Target, a bacterial DUF4258 domain-containing protein (possibly a single domain of it): MSKNDPFFEILTLLNCTICVTVTYWEIITQIKHPIMKGQEKLVQETLSKPDEIRRSRSDPNVYLFYQFQRPKRWLCAIIRKLNGDGFLITTYPTDAIKEGEILWQK

Starting design, a 94-residue minibinder: MEKALRKVRGLRAYLQRKFGLPNVKAEARMHLENAEKLAKFLIKNGPDFKVKAHVRFDALETMDDVKDQFKDEMTDEDVEELEEAVRKIIEALQ

Modelled complex:
Amino acid sequence: MSKNDPFFEILTLLNCTICVTVTYWEIITQIKHPIMKGQEKLVQETLSKPDEIRRSRSDPNVYLFYQFQRPKRWLCAIIRKLNGDGFLITTYPTDAIKEGEILWQK
Amino acid sequence: MEKALRKVRGLRAYLQRKFGLPNVKAEARMHLENAEKLAKFLIKNGPDFKVKAHVRFDALETMDDVKDQFKDEMTDEDVEELEEAVRKIIEALQ
């Protein structure tokens, strides 16, 4: 499979579609967050059916999608969205939701 | 991109001098390490707007996590120095 091929596509709760390439997923899982290897379905669930969405306090075009996993364990998926276009910046587990403007809560 | 890596290392040096890196919480250190790895990636592989956005995100999250962790221990001048270190990273990514 070519490294430039789409790995997955998902329509987010913010009504933008995110396409993640094989190459970019490898950047996330091999360089930054190896714990996310094999977790692409969980990332897709977090983007499409999050428990909470917050806007970054430091960058108004950045949105943090959170899905609860268990006490002190959330999955965070972060996108950059400008108008209707967006892309996945990164994803990783975290122990707490960061401060920011709440845009959505279940 | 050489400048971006130097500025990321400048942020690391600031945090080591001011707080000691082992005292910085693990998630902030994770963001800082990722910013450095991705700045190196940009040097090796050339500019990439998604990877640049990644480095920008990691630098800003490092700053926010450090501010949250040390808010009762930082003066206004300390905050300004931290913000300037991060601003230099962002400017170098242009």

The site comprises a largely hydrophobic strand surface (target V62, I78, F87, I89, T90 and Y92), a helix (target Y24, I27, I31 and K32) and charged loops (target R57 to D59 and D95 to E99). The binder faces it with helices 2 and 3. All structures and effects on binding come from computation rather than experiment, and may be mistaken. Each mutant is built on and compared with the baseline, the best design so far. Residues belong to the binder unless assigned to the target.

The first mutant combines P22E, in a loop with no lasting target contact, and F41Y in helix 2, where F41 rests against target I27 and I31. It scores level with the baseline and is set aside. Y41 covers the same isoleucines, suggesting that either aromatic ring suits this patch.

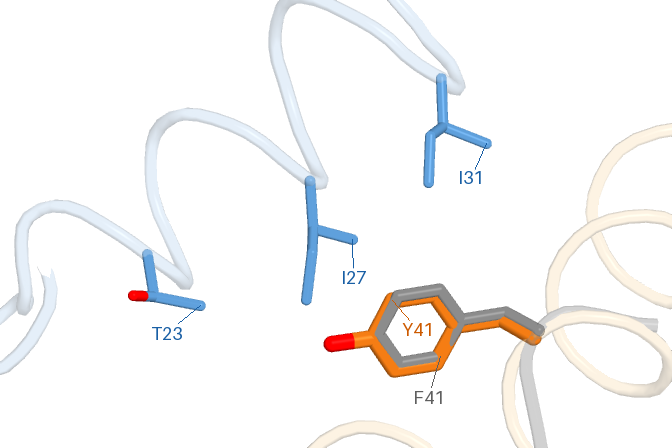
F41Y beside target T23, I27 and I31, with the old side chain in gray, the new one in orange and target residues in blue. Throughout, dashed lines are the polar contacts of just the one model drawn; the description keeps to bonds found in a majority of the models.

N34Y replaces a helix 2 asparagine that lies against target K32 and hydrogen-bonds to target H33. Predicted binding is essentially unchanged, and N34 stays. The tyrosine bonds to the backbone of target K32, while E27 loses its hydrogen bond to target T94 and M30 leaves target H33. These changes may offset one another.

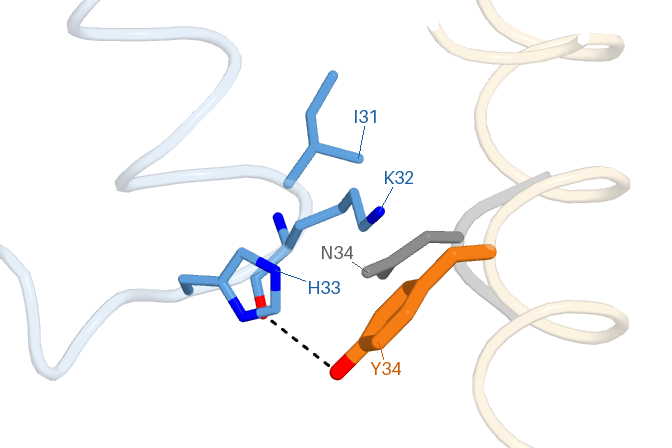
N34Y with target I31, K32 and H33.

F41Y, over target I27 and I31, is next paired with E61A in helix 3, where E61 lies along target K98 and forms a salt bridge with it. The result is a large predicted gain, and both edits enter the baseline. Y41 keeps the same partners, A61 hardly reaches target K98, and E27 gains packing and a hydrogen bond with target Y92. The earlier neutral result involving F41Y points toward E61A, although neither edit is tested alone. Since E27 and D65 also pair with target K98, removing E61 may relieve a crowding of negative charge.

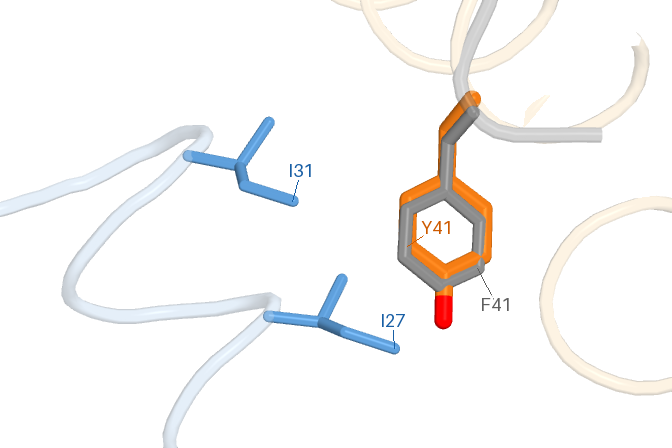
F41Y with target I27 and I31.

R56Y alters the helix 3 arginine that forms a salt bridge with target D59. This mutant is a poorer predicted binder, so R56 is retained. Y56 touches and hydrogen-bonds to target D59, but F57 loses contact with target V62, and E27 its packing against target Y92. A neutral hydrogen bond probably cannot replace the charge pair.

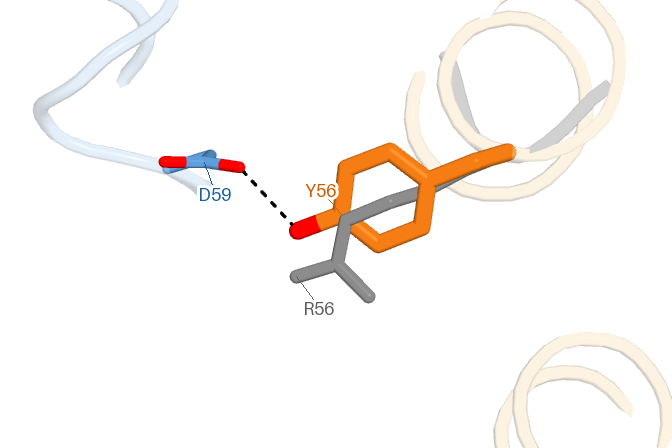
R56Y with target D59.

D58A and D65A remove helix 3 carboxylates that pair with target K32 and K98, respectively. The mutant scores far below the baseline and is dropped. Neither alanine maintains a target contact, and E27 disengages from target Y92. The missing salt bridges are the likely cause, though their shares cannot be separated here.

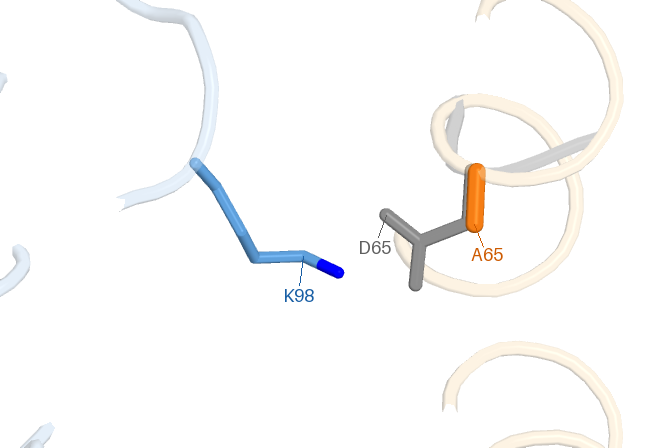
D65A with target K98.

N34Q lengthens the amide that meets target K32 and H33 by one methylene. A predicted loss follows, and N34 again stays. Q34 touches both residues but hydrogen-bonds to the backbone of target K32 in place of target H33, and E27 no longer packs against target Y92. The bulkier tyrosine makes a similar exchange without penalty on the earlier baseline, so neither size nor the switched bond readily explains this result.

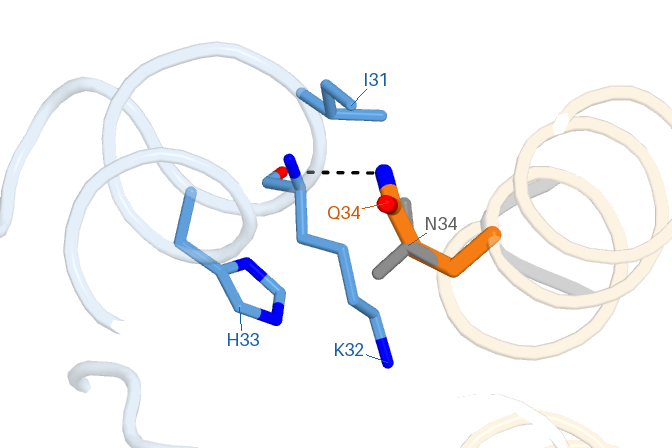
N34Q with target I31, K32 and H33.

L60Q and D68N change a helix 3 leucine lying against target S58 and an aspartate paired with target R57. Together they score below the baseline, and neither is kept. Q60 still meets target S58, whereas N68 only grazes target E99, and D64 loses its packing against target R57. The broken salt bridge is a plausible reason, but greater polarity at position 60 could also contribute.

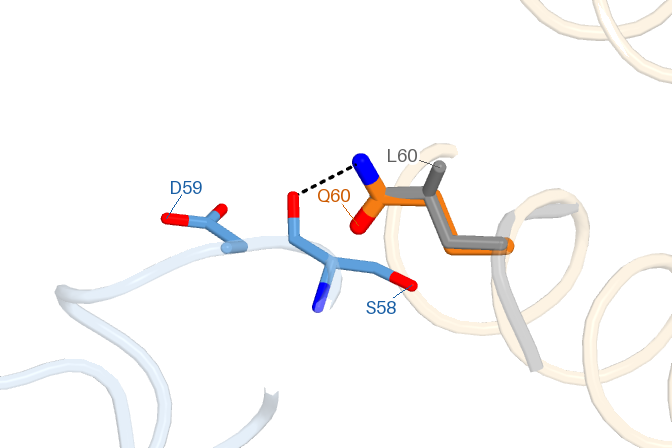
L60Q with target S58 and D59.

M63Y replaces a helix 3 methionine that only brushes target S58. There is no appreciable predicted change, and the baseline stands. Y63 finds no lasting partner on the target, consistent with a peripheral position.

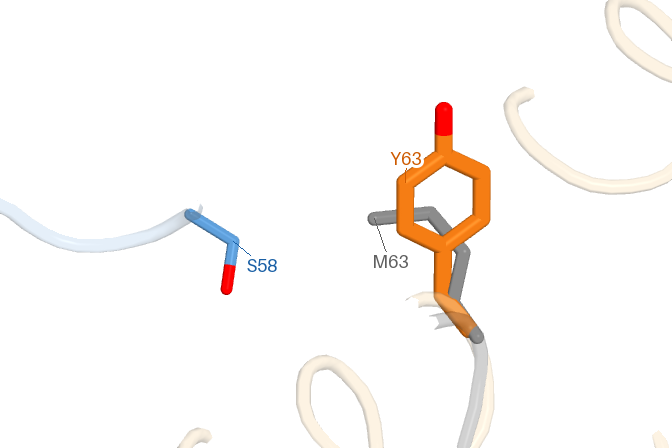
M63Y with target S58.

H54S shortens a helix 3 residue that hydrogen-bonds to target Y24, K32 and T90 and to the backbone of target I89, while pressing against target K32, I89 and T90. The mutant is a better predicted binder and becomes the baseline. S54 keeps only the hydrogen bond to target K32, and N34 gains one to that lysine's backbone. The imidazole may be awkward to fit or costly to bury here, so that a smaller polar group does better despite touching less.

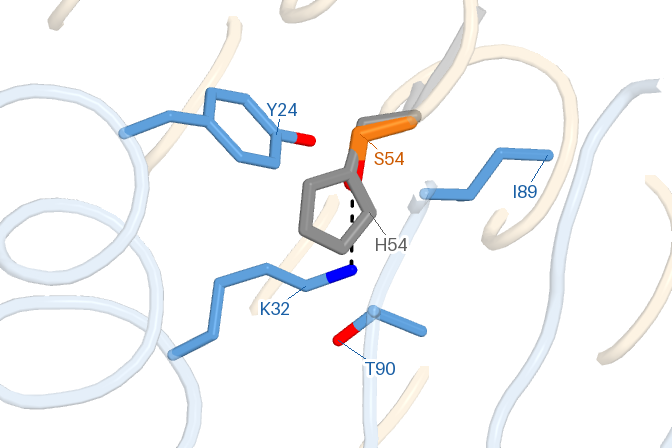
H54S with target Y24, K32, I89 and T90.

Q16N and F19H both lie in helix 1, where neither original residue engages the target. The pair scores about the same as the baseline and is not carried forward. The new side chains also stay clear of the target, which probably accounts for the result.

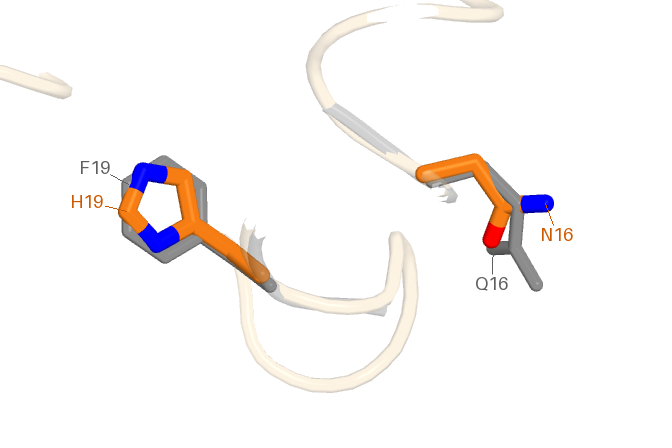
Q16N and F19H, with no target residue near enough to be drawn.

F57S and L60F are made together, at a ring that sits on target V62, I78, I89 and T90 and a leucine that now touches target S58 and D59. The outcome is a predicted loss, and both edits are discarded. F60 keeps the leucine's partners, but S57 scarcely reaches target I78 and I89. E27 also parts from target Y92, and H31 loses its packing against target K98. Uncovering the hydrophobic strand surface seems the likeliest cost, although the edits are not tested separately.

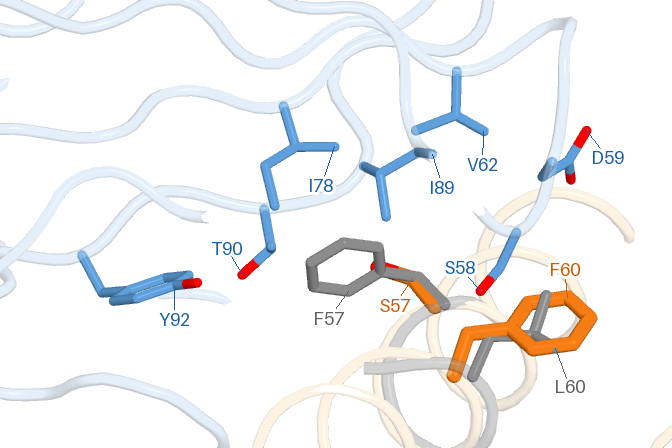
F57S and L60F with target S58, D59, V62, I78, I89, T90 and Y92.

V66I enlarges a helix 3 residue that has no persistent target contact. The mutant is a comparable predicted binder, and V66 remains. I66 likewise makes no contact, and the binder appears to accommodate the extra carbon.

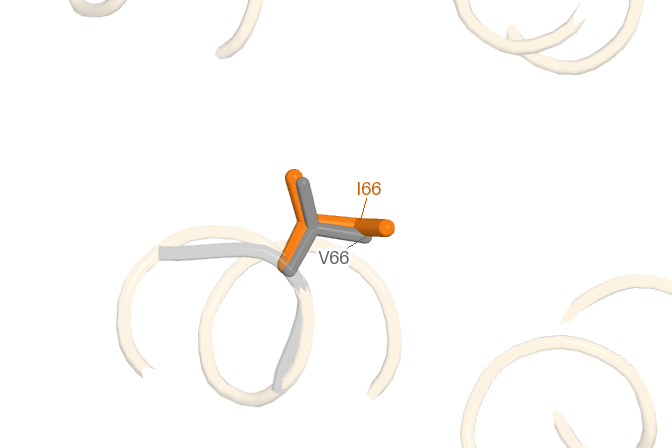
V66I, with no target residue near enough to be drawn.

L38V and F49V trim hydrophobic residues that lean on target K32 (from helix 2) and target F87 (from helix 3), respectively. They bring neither a predicted gain nor a loss, and are not adopted. V38 still reaches target K32, while V49 no longer meets target F87. K50 and A53 also cover that ring, which may make F49 dispensable.

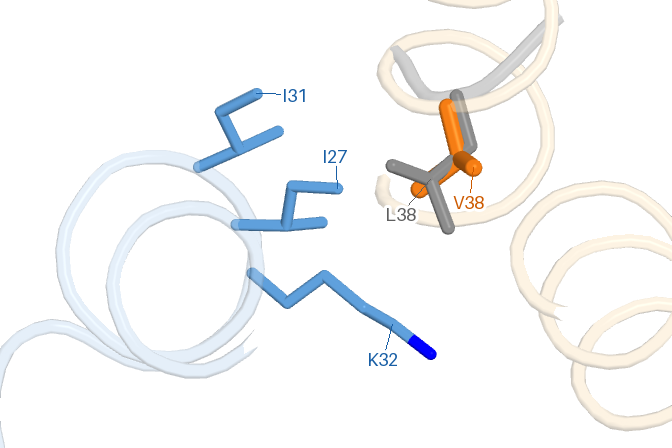
L38V with target I27, I31 and K32.

H31Q replaces a helix 2 histidine that touches target Y92 and K98 and hydrogen-bonds to the latter. It scores on a par with the baseline, which is retained. Q31 preserves the hydrogen bond without the packing, suggesting that the ring itself adds little.

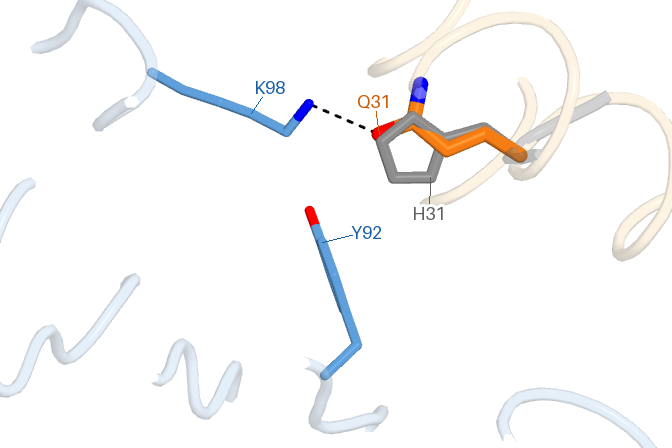
H31Q with target Y92 and K98.

D58W puts a large aromatic group in place of the aspartate paired with target K32. The mutant is a far poorer predicted binder and is rejected. W58 settles against target T90 and Y92, L38 reaches target I31, and F57 reaches target L64. However, the salt bridge disappears, as do the bond from N34 to the backbone of target K32 and the packing of E27 against target Y92. Both mutants lacking D58 show large predicted losses, which suggests that target K32 needs a countercharge that added packing cannot replace.

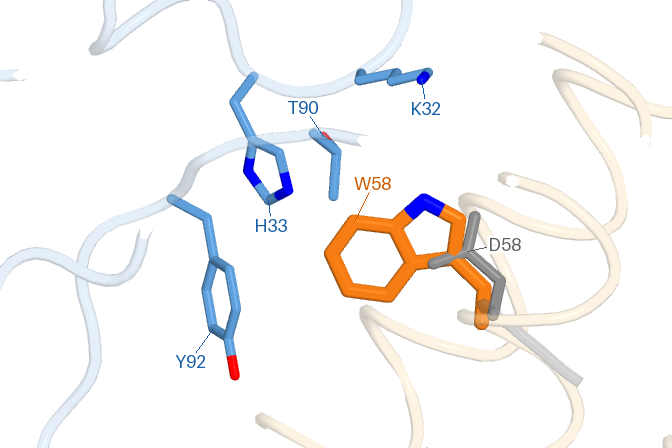
D58W with target K32, H33, T90 and Y92.

P22E, in the loop outside the interface, is now combined with S54N, at the serine that hydrogen-bonds to target K32. Predicted binding stays about level, so the baseline is kept. E22 makes no lasting contact. N54 hydrogen-bonds to target Y24 and K32 and the backbone of target I89, and lies against the latter two residues. L38 gains contact with target I31, while N34 loses its bond to the backbone of target K32. Asparagine thus restores much of the histidine's network without a net advantage over serine, so modest size may matter more here than extra bonds.

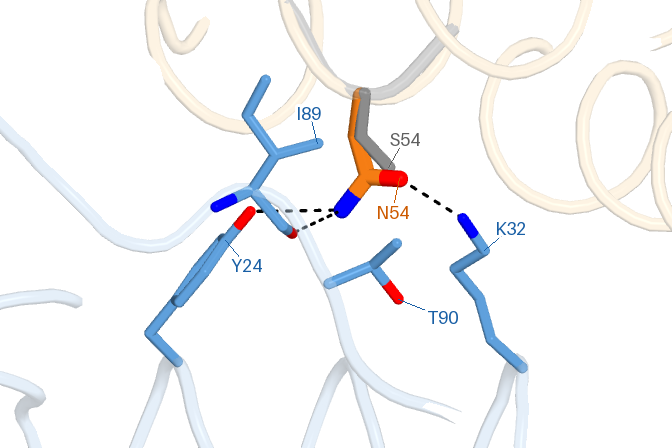
S54N with target Y24, K32, I89 and T90.

D68E extends the acidic side chain that pairs with target R57. The mutant scores neither clearly above nor below the baseline, and D68 stays. E68 keeps the salt bridge but comes up against the like-charged target E99, and D64 loses its own salt bridge and packing with target R57. Keeping an acid on that arginine may be enough.

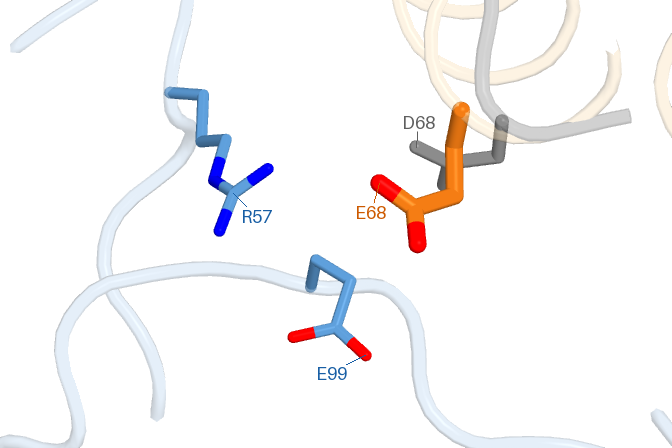
D68E with target R57 and E99.

The best design overall carries F41Y, H54S and E61A. It is a far better predicted binder than the start, and its interface is modelled with confidence.

Final design: MEKALRKVRGLRAYLQRKFGLPNVKAEARMHLENAEKLAKYLIKNGPDFKVKASVRFDALATMDDVKDQFKDEMTDEDVEELEEAVRKIIEALQ

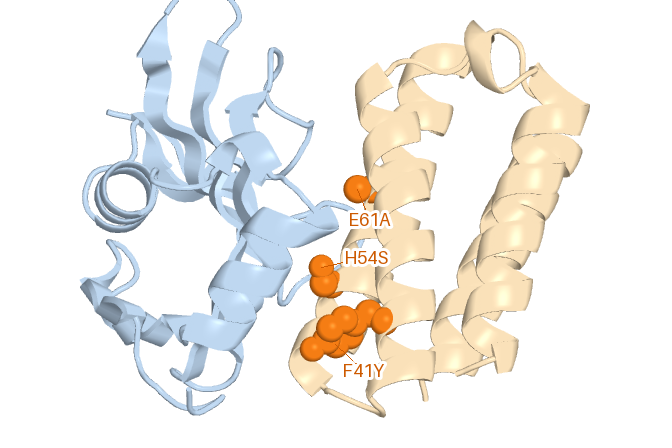
The final complex, with the target in pale blue, the binder in pale orange and the side chains that differ from the start as orange spheres.

The predictions favor a binder that covers the target's hydrophobic strands and matches the charges around them. The clearest requirement is an acid at position 58, facing target K32. Arginine is preferred to tyrosine at 56, opposite target D59. Paired edits give less direct support to a large hydrophobic ring at 57 over target V62, I78, I89 and T90, and to acids at 65 and 68 for target K98 and R57, with aspartate or glutamate serving at 68. Position 54 favors a small polar residue, serine or asparagine, over histidine. Alanine at 61 is favored together with tyrosine at 41, whose ring covers target I27 and I31. At 34, asparagine is preferred to glutamine, and tyrosine is tolerated on the starting design.

The changes to avoid are neutralizing the partners of target K32 and D59, and probably shrinking F57 or crowding acids around target K98. The edits tried at 31, 38 and 49, and at positions on the margin of the interface or outside it, make little predicted difference. Extra contacts alone are a poor guide, since position 54 improves with fewer and position 58 worsens despite new packing.